Researcher: The target is a Rad60/SUMO-like domain-containing protein from Paramecium: MSIKEIPIILVCKQKEKTYNVQVNIESSIEDLIIELHPLLQPGNQQQIVLHFGNMILNSKKQFKDYNIVKGSIIDIIIYTHGGIFLN

The starting antibody Fv, numbered sequentially along each chain, is: VH: QVQLQQSGPGLVKPSQTLSLTCGISGDSVSNTRTFWNWLRQSPSRGLEWLGRTSYQSSWSNDYAVSMKSRITINPDTSRNQFSLQLNSVTPEDTAVYYCARREVIVILTEPRDPTVWGRGTLVTVSS VL: QSVLTQPPSASGTPGQRVTISCSGSSSNIGDNTVNWYQQVPGKPPKLLIYYDDNRASGVSDRFSGSKSGTSASLAISGLQSEDEADYYCEALDDSLNGYVFGGGTKLTVL

Predicted complex (target, then binder):
Amino acid sequence: MSIKEIPIILVCKQKEKTYNVQVNIESSIEDLIIELHPLLQPGNQQQIVLHFGNMILNSKKQFKDYNIVKGSIIDIIIYTHGGIFLN
Amino acid sequence: QVQLQQSGPGLVKPSQTLSLTCGISGDSVSNTRTFWNWLRQSPSRGLEWLGRTSYQSSWSNDYAVSMKSRITINPDTSRNQFSLQLNSVTPEDTAVYYCARREVIVILTEPRDPTVWGRGTLVTVSS
Amino acid sequence: QSVLTQPPSASGTPGQRVTISCSGSSSNIGDNTVNWYQQVPGKPPKLLIYYDDNRASGVSDRFSGSKSGTSASLAISGLQSEDEADYYCEALDDSLNGYVFGGGTKLTVL
């Protein structure tokens, strides 16, 4: 069991915002997205997604499930759904 | 507003179990973005972190190495509280005991108060 | 003895700047962030500075934190009588897998 906390940097180029964030490595990606919602205020057809390099971070995974370390830069991408993506 | 209400006996005899409870209002003990901590403070030892409980995908506990053999921290979702049990106490366990809420994720570029402490409970270990 | 080392006392006069040091090691301050707490008699500790240099909500900008290597510092500018209190540093310690505190510094405002 680890209680390790690491500093990371979140960059949202679309909103011209940068956040310094301290996370516990066992935190879920979803929990960070929840914390970002009041700050980025996405619309009803928008979704906050986190990217680490070329990788989309799965909301149900934890930070420790990725090679995210102290000082890692994570991109915040706000996706706009232009329509239905259902089958 | 999150508030912490501590309860438990103030006097415990040596070799017995110290038991304290921290009630929570304004948050849930099962909040995945919160750590629920116990700490203590005494003139001889100063401030000490004892351990915490948290719910991520399941309940997990982290205990200070020095306390690990004697300590248990238990959440109680039905009463929205968490407890401390410390076994086999000695007079060296006499202290003011605090519960505290800490945020799991802190966005540093925004104004925050990531830690809330209870008022403290003096527990004296004496014959 | 406390894991983090603080001077047991500090003093200053109103309007002065006072600093309180906190010395640790590579397993705590060197790898992890430092929090600072203020404690007045009869009350629990109150968070002042979190993660090295961020002020908690409602804390005056007269308070600032800094960190270099394995040491941290709390600075209080424009010293006021209500600043008279005990001050503690805290950091996660990797080898102990838990939080550790300094012994506290009693600040007296002369």

Modeller: Every structure and outcome here is a computed prediction, with no binding measurements behind it.

Researcher: The first trial is heavy-chain Thr109→Asn, in CDR-H3, where threonine rests against target Tyr19. Give me a call: keep, cut, or indifferent?

Modeller: Indifferent; predicted binding is flat. Asparagine still meets Tyr19 and hydrogen-bonds to the target backbone at Thr18 and Asn20, perhaps merely replacing bonds to water. The parent sequence stays.

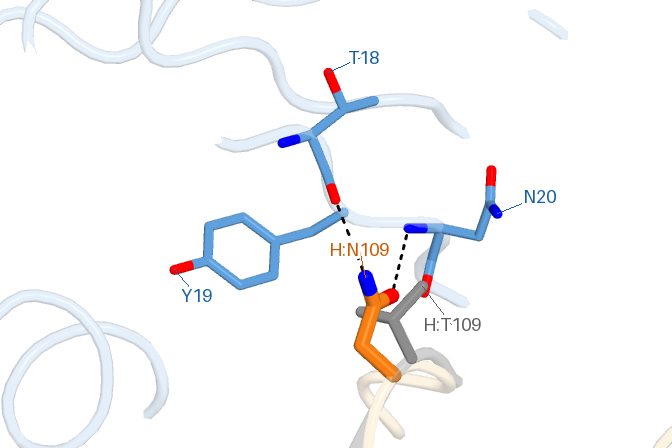
Heavy-chain Thr109→Asn beside target Thr18, Tyr19 and Asn20, with the old side chain gray, the new one orange and target residues blue. Only one of the repeated predictions is pictured each time, with dashes for its possible hydrogen bonds; only those that persist from model to model count as bonds in the text.

Researcher: Heavy-chain Asn61, in CDR-H2, has no consistent target contact. Does Asn61→Met make a weaker binder?

Modeller: Not weaker, just about equivalent in the prediction. Methionine doesn't engage the target either, so the mutation is dropped.

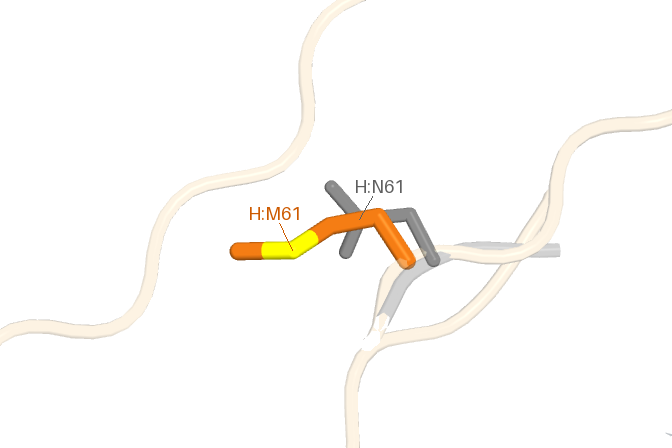
Heavy-chain Asn61→Met, with no target residue near enough to draw.

Researcher: Heavy-chain Arg33, in CDR-H1, lies along target Asp31 and Ile34 and forms a salt bridge with Glu35. Thr109 meets target Tyr19. Should I expect heavy-chain Arg33→Asn/Thr109→Trp to leave binding intact, or change it?

Modeller: Change it for the worse, the model predicts, so neither is kept. The complex is too uncertain to read contacts from. Losing a positive charge beside an acidic helix could be responsible, but so could the bulky tryptophan.

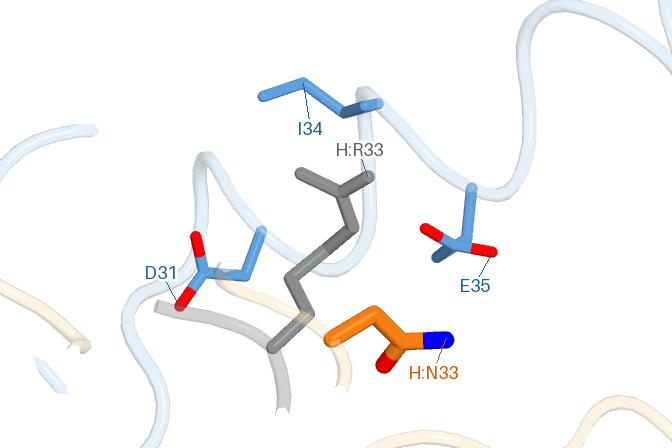
Heavy-chain Arg33→Asn with target Asp31, Ile34 and Glu35.

Researcher: Heavy-chain Val104, in CDR-H3, pairs backbone to backbone with target Asn24. Characterise the effect of Val104→Asn.

Modeller: Favourable: predicted binding improves, and Asn104 enters the parent sequence. The backbone bond persists, and light-chain Leu92 gains contact with target Glu5. That hardly explains the gain, though an amide may suit the polar surroundings of target Asn24 and Ser27.

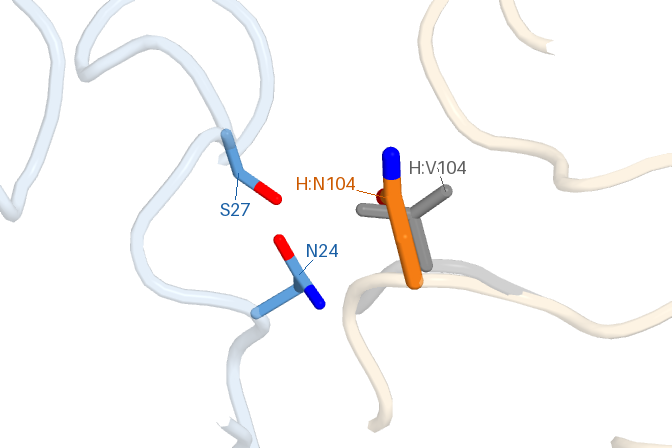
Heavy-chain Val104→Asn with target Asn24 and Ser27.

Researcher: Heavy-chain Ser60, in CDR-H2, has no stable contact, and light-chain Thr33, in CDR-L1, grazes target Gln22. Explain briefly how heavy-chain Ser60→Arg/light-chain Thr33→Ser changes binding.

Modeller: It boosts predicted binding, and both carry forward. Arg60 reaches target Met1, hydrogen-bonds to the Ser2 backbone and forms a salt bridge with Glu26. Ser33 hydrogen-bonds to target Gln22. Arginine's length and charge plausibly help, but either mutation could account for the gain.

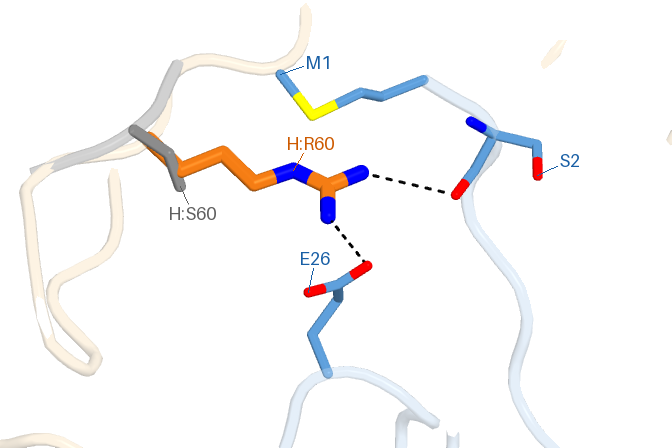
Heavy-chain Ser60→Arg with target Met1, Ser2 and Glu26.

Researcher: In this parent sequence, heavy-chain Glu110 and Pro111, in CDR-H3, make no lasting target contact. Should Glu110→Lys/Pro111→Asp be considered a gain-of-binding variant?

Modeller: No, the predicted effect is neutral, and the pair is dropped. Lys110 forms a salt bridge with target Glu35 and touches Leu39, while Asp111 stays unengaged. The bridge may be worth little, or losing proline's rigidity may offset it.

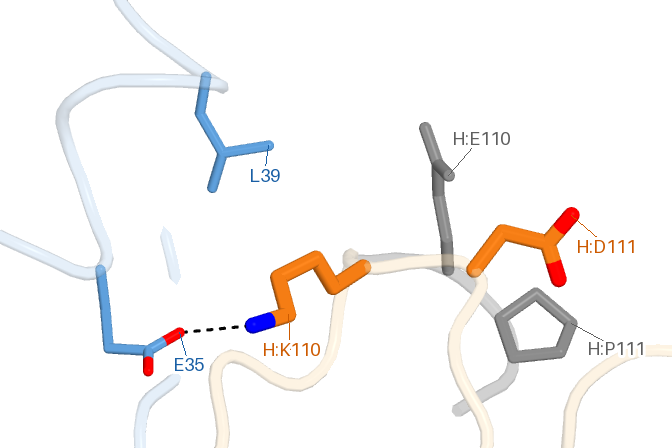
Heavy-chain Glu110→Lys/Pro111→Asp with target Glu35 and Leu39.

Researcher: Heavy-chain Arg60 engages target Met1, Ser2 and Glu26, and light-chain Leu92, in CDR-L3, touches target Ile3. Keep, cut, or indifferent on heavy-chain Arg60→Ile/light-chain Leu92→Phe?

Modeller: Cut; predicted binding worsens. Ile60 only brushes target Glu26, while Phe92 contacts target Ile3 and Lys4. New polar contacts elsewhere apparently don't compensate. The lost arginine salt bridge is a likely cause, though phenylalanine may contribute.

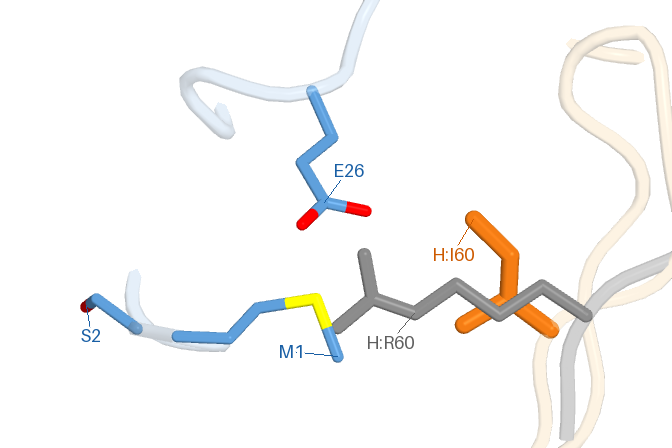
Heavy-chain Arg60→Ile with target Met1, Ser2 and Glu26.

Researcher: Heavy-chain Arg33 pairs with target Glu35, and light-chain Tyr51, in CDR-L2, leans on target Gln22. Does heavy-chain Arg33→Trp/light-chain Tyr51→Arg make a weaker binder?

Modeller: Yes, a far weaker one in the prediction, so both are discarded. Trp33 spreads over target Val23, Ser27, Asp31, Leu32 and Glu35, without a salt bridge. Arg51 touches target Pro7 and Gln22. Heavy-chain Thr32 and Phe35 lose their target contacts, suggesting that the large ring disturbs its neighbours.

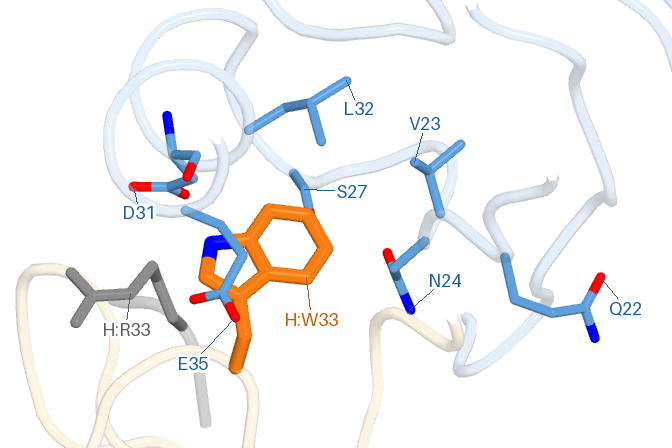
Heavy-chain Arg33→Trp with target residues including Val23, Ser27, Asp31, Leu32 and Glu35.

Researcher: Take heavy-chain Arg33→Tyr/light-chain Leu92→Glu, replacing the arginine at target Glu35 and the leucine at target Ile3. Is binding left intact, or changed?

Modeller: Changed, and predicted to be much worse, so the parent sequence stands. Tyr33 scarcely reaches target Glu35. Glu92 hydrogen-bonds to the target backbone at Lys4 and Glu5, but sits close to Glu5's negative charge. Losing an attraction and adding a repulsion probably both hurt.

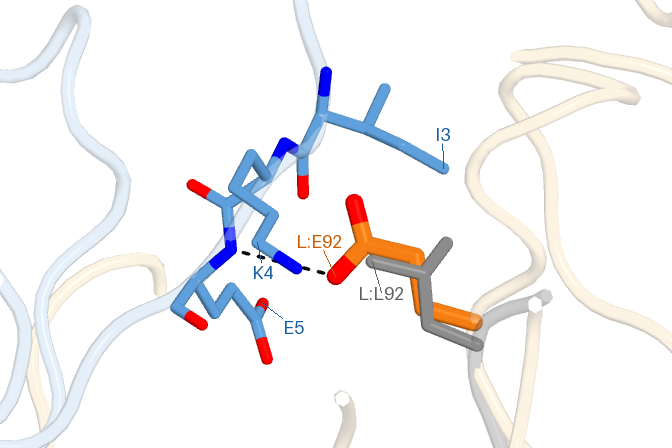
Light-chain Leu92→Glu with target Ile3, Lys4 and Glu5.

Researcher: Heavy-chain Ile107, in CDR-H3, nestles among target Tyr19, Val21, Glu35, Leu36 and Leu39. Light-chain Asn97, in CDR-L3, touches target Ser2 and hydrogen-bonds to the Met1 and Ile3 backbone. Characterise heavy-chain Ile107→Val/light-chain Asn97→Thr.

Modeller: Unfavourable: predicted binding suffers, and neither is retained. Val107 no longer reaches target Glu35 or Leu36, and Thr97 merely touches target Met1. Valine probably underfills the largely hydrophobic groove between strand and helix, though its effect isn't isolated.

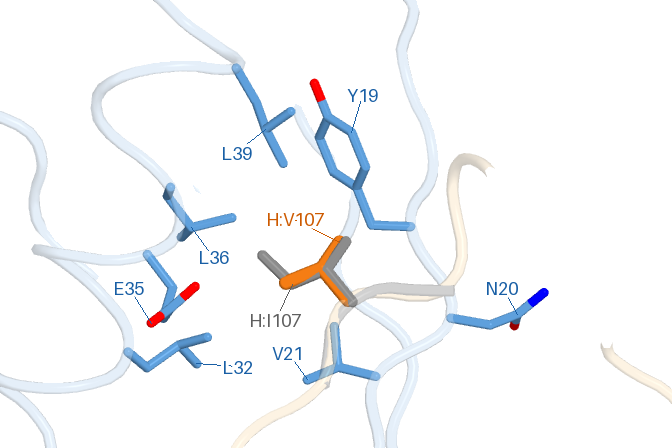
Heavy-chain Ile107→Val with target residues including Tyr19, Val21, Glu35, Leu36 and Leu39.

Researcher: Heavy-chain Phe35, in CDR-H1, sits against target Asn24, and light-chain Asn97 holds the backbone of target Met1 and Ile3. How does heavy-chain Phe35→Tyr/light-chain Asn97→Gln change binding?

Modeller: It leaves predicted binding about as is, so the parent sequence stays. Tyr35 adds a hydrogen bond to target Asn24, while Gln97 keeps the bond to Ile3 but loses the one to Met1. These conservative swaps may roughly balance.

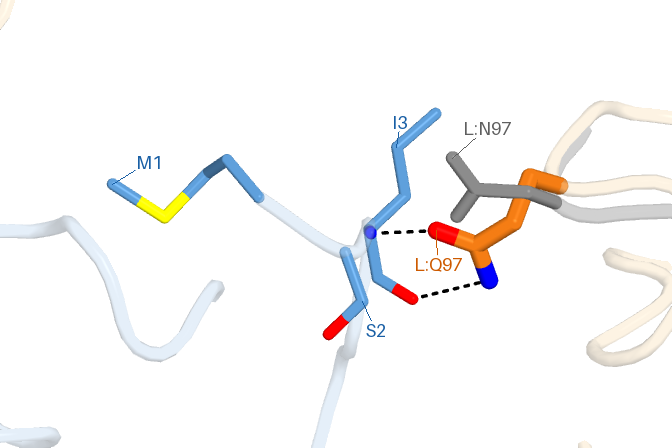
Light-chain Asn97→Gln with target Met1, Ser2 and Ile3.

Researcher: Heavy-chain Leu108, in CDR-H3, touches target Asn20 and pairs with its backbone, while Glu110 has no firm contact. Is heavy-chain Leu108→Pro/Glu110→Lys a gain-of-binding variant?

Modeller: Yes, it gains predicted binding, and both join the parent sequence. Pro108, which has no backbone NH, gives up that pairing and only skims Asn20. Lys110 again engages target Glu35 and Leu39. Elsewhere, heavy-chain Asn104 bonds to target Ser27 and light-chain Tyr51 reaches target Val21. Lysine made the same contacts alongside Asp111 without benefit, so loop stiffening by proline may matter, but neither mutation is tried alone.

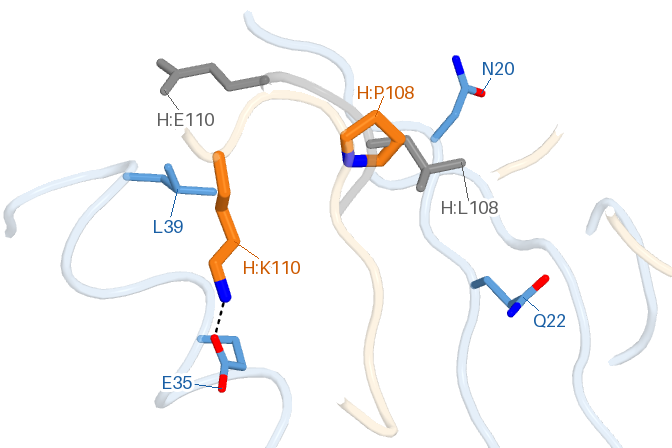
Heavy-chain Leu108→Pro/Glu110→Lys with target Asn20, Gln22, Glu35 and Leu39.

Researcher: Heavy-chain Arg33 still spans target Asp31, Ile34 and Glu35, and light-chain Asn97 contacts target Met1, Ser2 and Ile3. What's your call on heavy-chain Arg33→Thr/light-chain Asn97→Leu?

Modeller: Cut; predicted binding worsens sharply. Thr33 touches target Asp31 and hydrogen-bonds to Glu35, but has no charge and misses Ile34. Leu97 touches target Ile3 without hydrogen bonding. A neutral hydroxyl seems a poor substitute for the salt bridge, though leucine may share the blame.

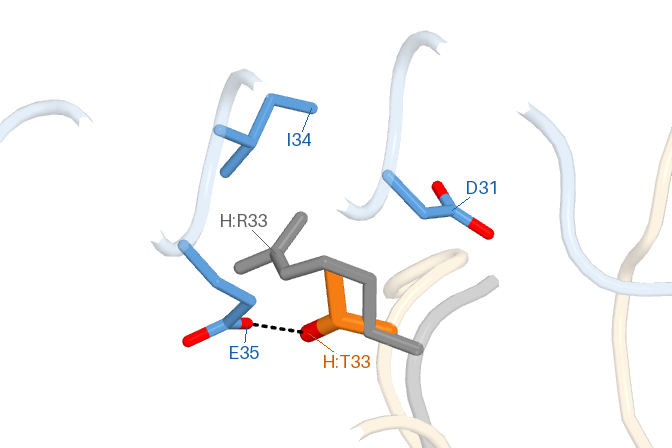
Heavy-chain Arg33→Thr with target Asp31, Ile34 and Glu35.

Researcher: Heavy-chain Thr32, in CDR-H1, hydrogen-bonds to target Asp31. Light-chain Tyr99, in CDR-L3, lies against target Glu5 and hydrogen-bonds to it. Does heavy-chain Thr32→Asn/light-chain Tyr99→Ser make a weaker binder?

Modeller: Yes, it is predicted to be far weaker, and the pair is rejected. Asn32 hardly touches Asp31, and Ser99 loses contact with the target, presumably being too short. The nearby hold on target Ser2 and Ile3 also loosens. Either mutation could dominate.

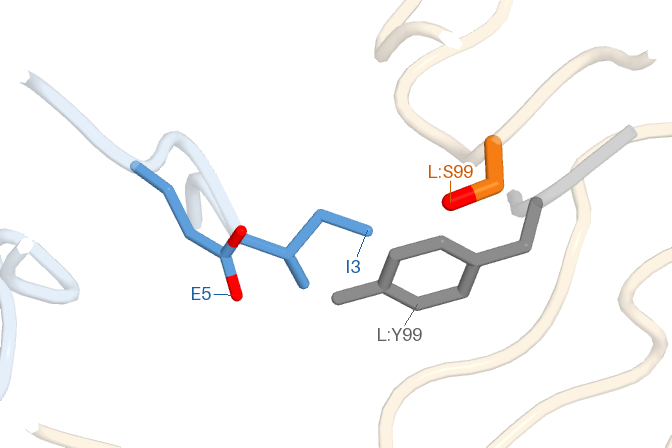
Light-chain Tyr99→Ser with target Ile3 and Glu5.

Researcher: Heavy-chain Arg52, in CDR-H2, touches target Ile3, and light-chain Asn97 bonds to the backbone of target Met1 and Ile3. Should I expect heavy-chain Arg52→Ile/light-chain Asn97→Glu to leave binding intact, or change it?

Modeller: Leave it essentially intact, by the prediction; the parent sequence is unchanged. Ile52 keeps the Ile3 contact, suggesting that this needs no charge. Glu97 only touches target Met1, but heavy-chain Asp62 gains hydrogen bonds to target Ser2, which may compensate. Asn97's bonds therefore look replaceable.

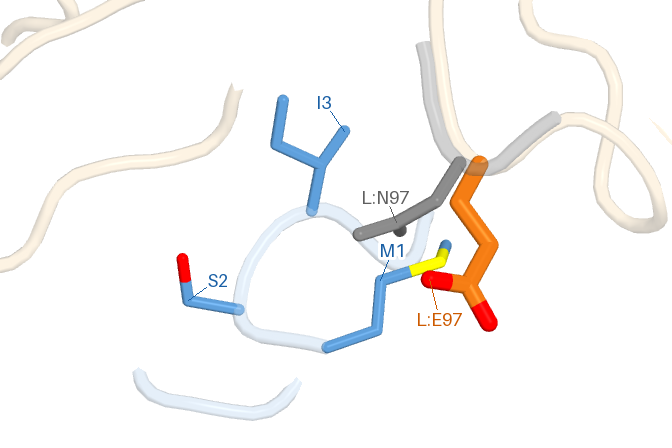
Light-chain Asn97→Glu with target Met1, Ser2 and Ile3.

Researcher: Which design comes out best overall?

Modeller: The one with heavy-chain Ser60→Arg/Val104→Asn/Leu108→Pro/Glu110→Lys and light-chain Thr33→Ser. It has a confidently modelled interface and is predicted to bind far better than the start.

Its sequence is: VH: QVQLQQSGPGLVKPSQTLSLTCGISGDSVSNTRTFWNWLRQSPSRGLEWLGRTSYQSSWRNDYAVSMKSRITINPDTSRNQFSLQLNSVTPEDTAVYYCARRENIVIPTKPRDPTVWGRGTLVTVSS VL: QSVLTQPPSASGTPGQRVTISCSGSSSNIGDNSVNWYQQVPGKPPKLLIYYDDNRASGVSDRFSGSKSGTSASLAISGLQSEDEADYYCEALDDSLNGYVFGGGTKLTVL

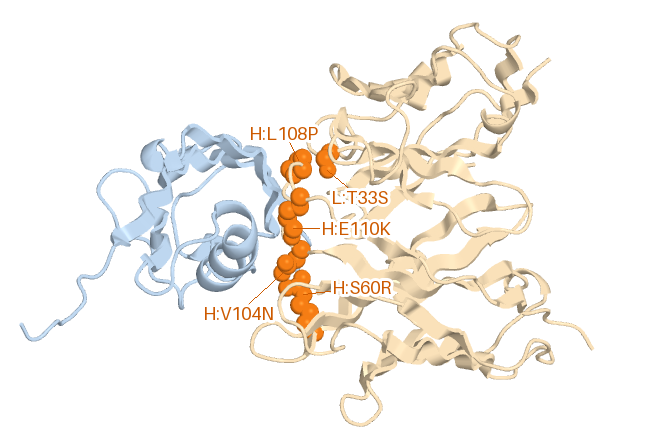
The final complex, with the target pale blue, the binder pale orange and side chains that differ from the start as orange spheres.

Researcher: What does this target want from a binder?

Modeller: The predictions favour a CDR-H3 that pairs with the target strand at Gln22 and Asn24, with hydrophobic heavy-chain Ile105 and Ile107 wedged between strand and helix. They favour polar asparagine at heavy-chain 104 and accept proline at 108.

They also favour positive charge facing the target's acids: heavy-chain Arg33, Lys110 and Arg112 at Glu35, and Arg60 at Glu26. Every variant replacing Arg33 fares worse, although each carries another mutation. Hydrogen bonds complete the modelled interface, from heavy-chain Thr32 to target Asp31, light-chain Ser33 to target Gln22, and light-chain Tyr99 to target Glu5.

With the same caution about paired mutations, the predictions argue against removing the arginines at heavy-chain 33 and 60, shortening heavy-chain Ile107 or light-chain Tyr99, and placing an acid at light-chain 92, beside target Glu5.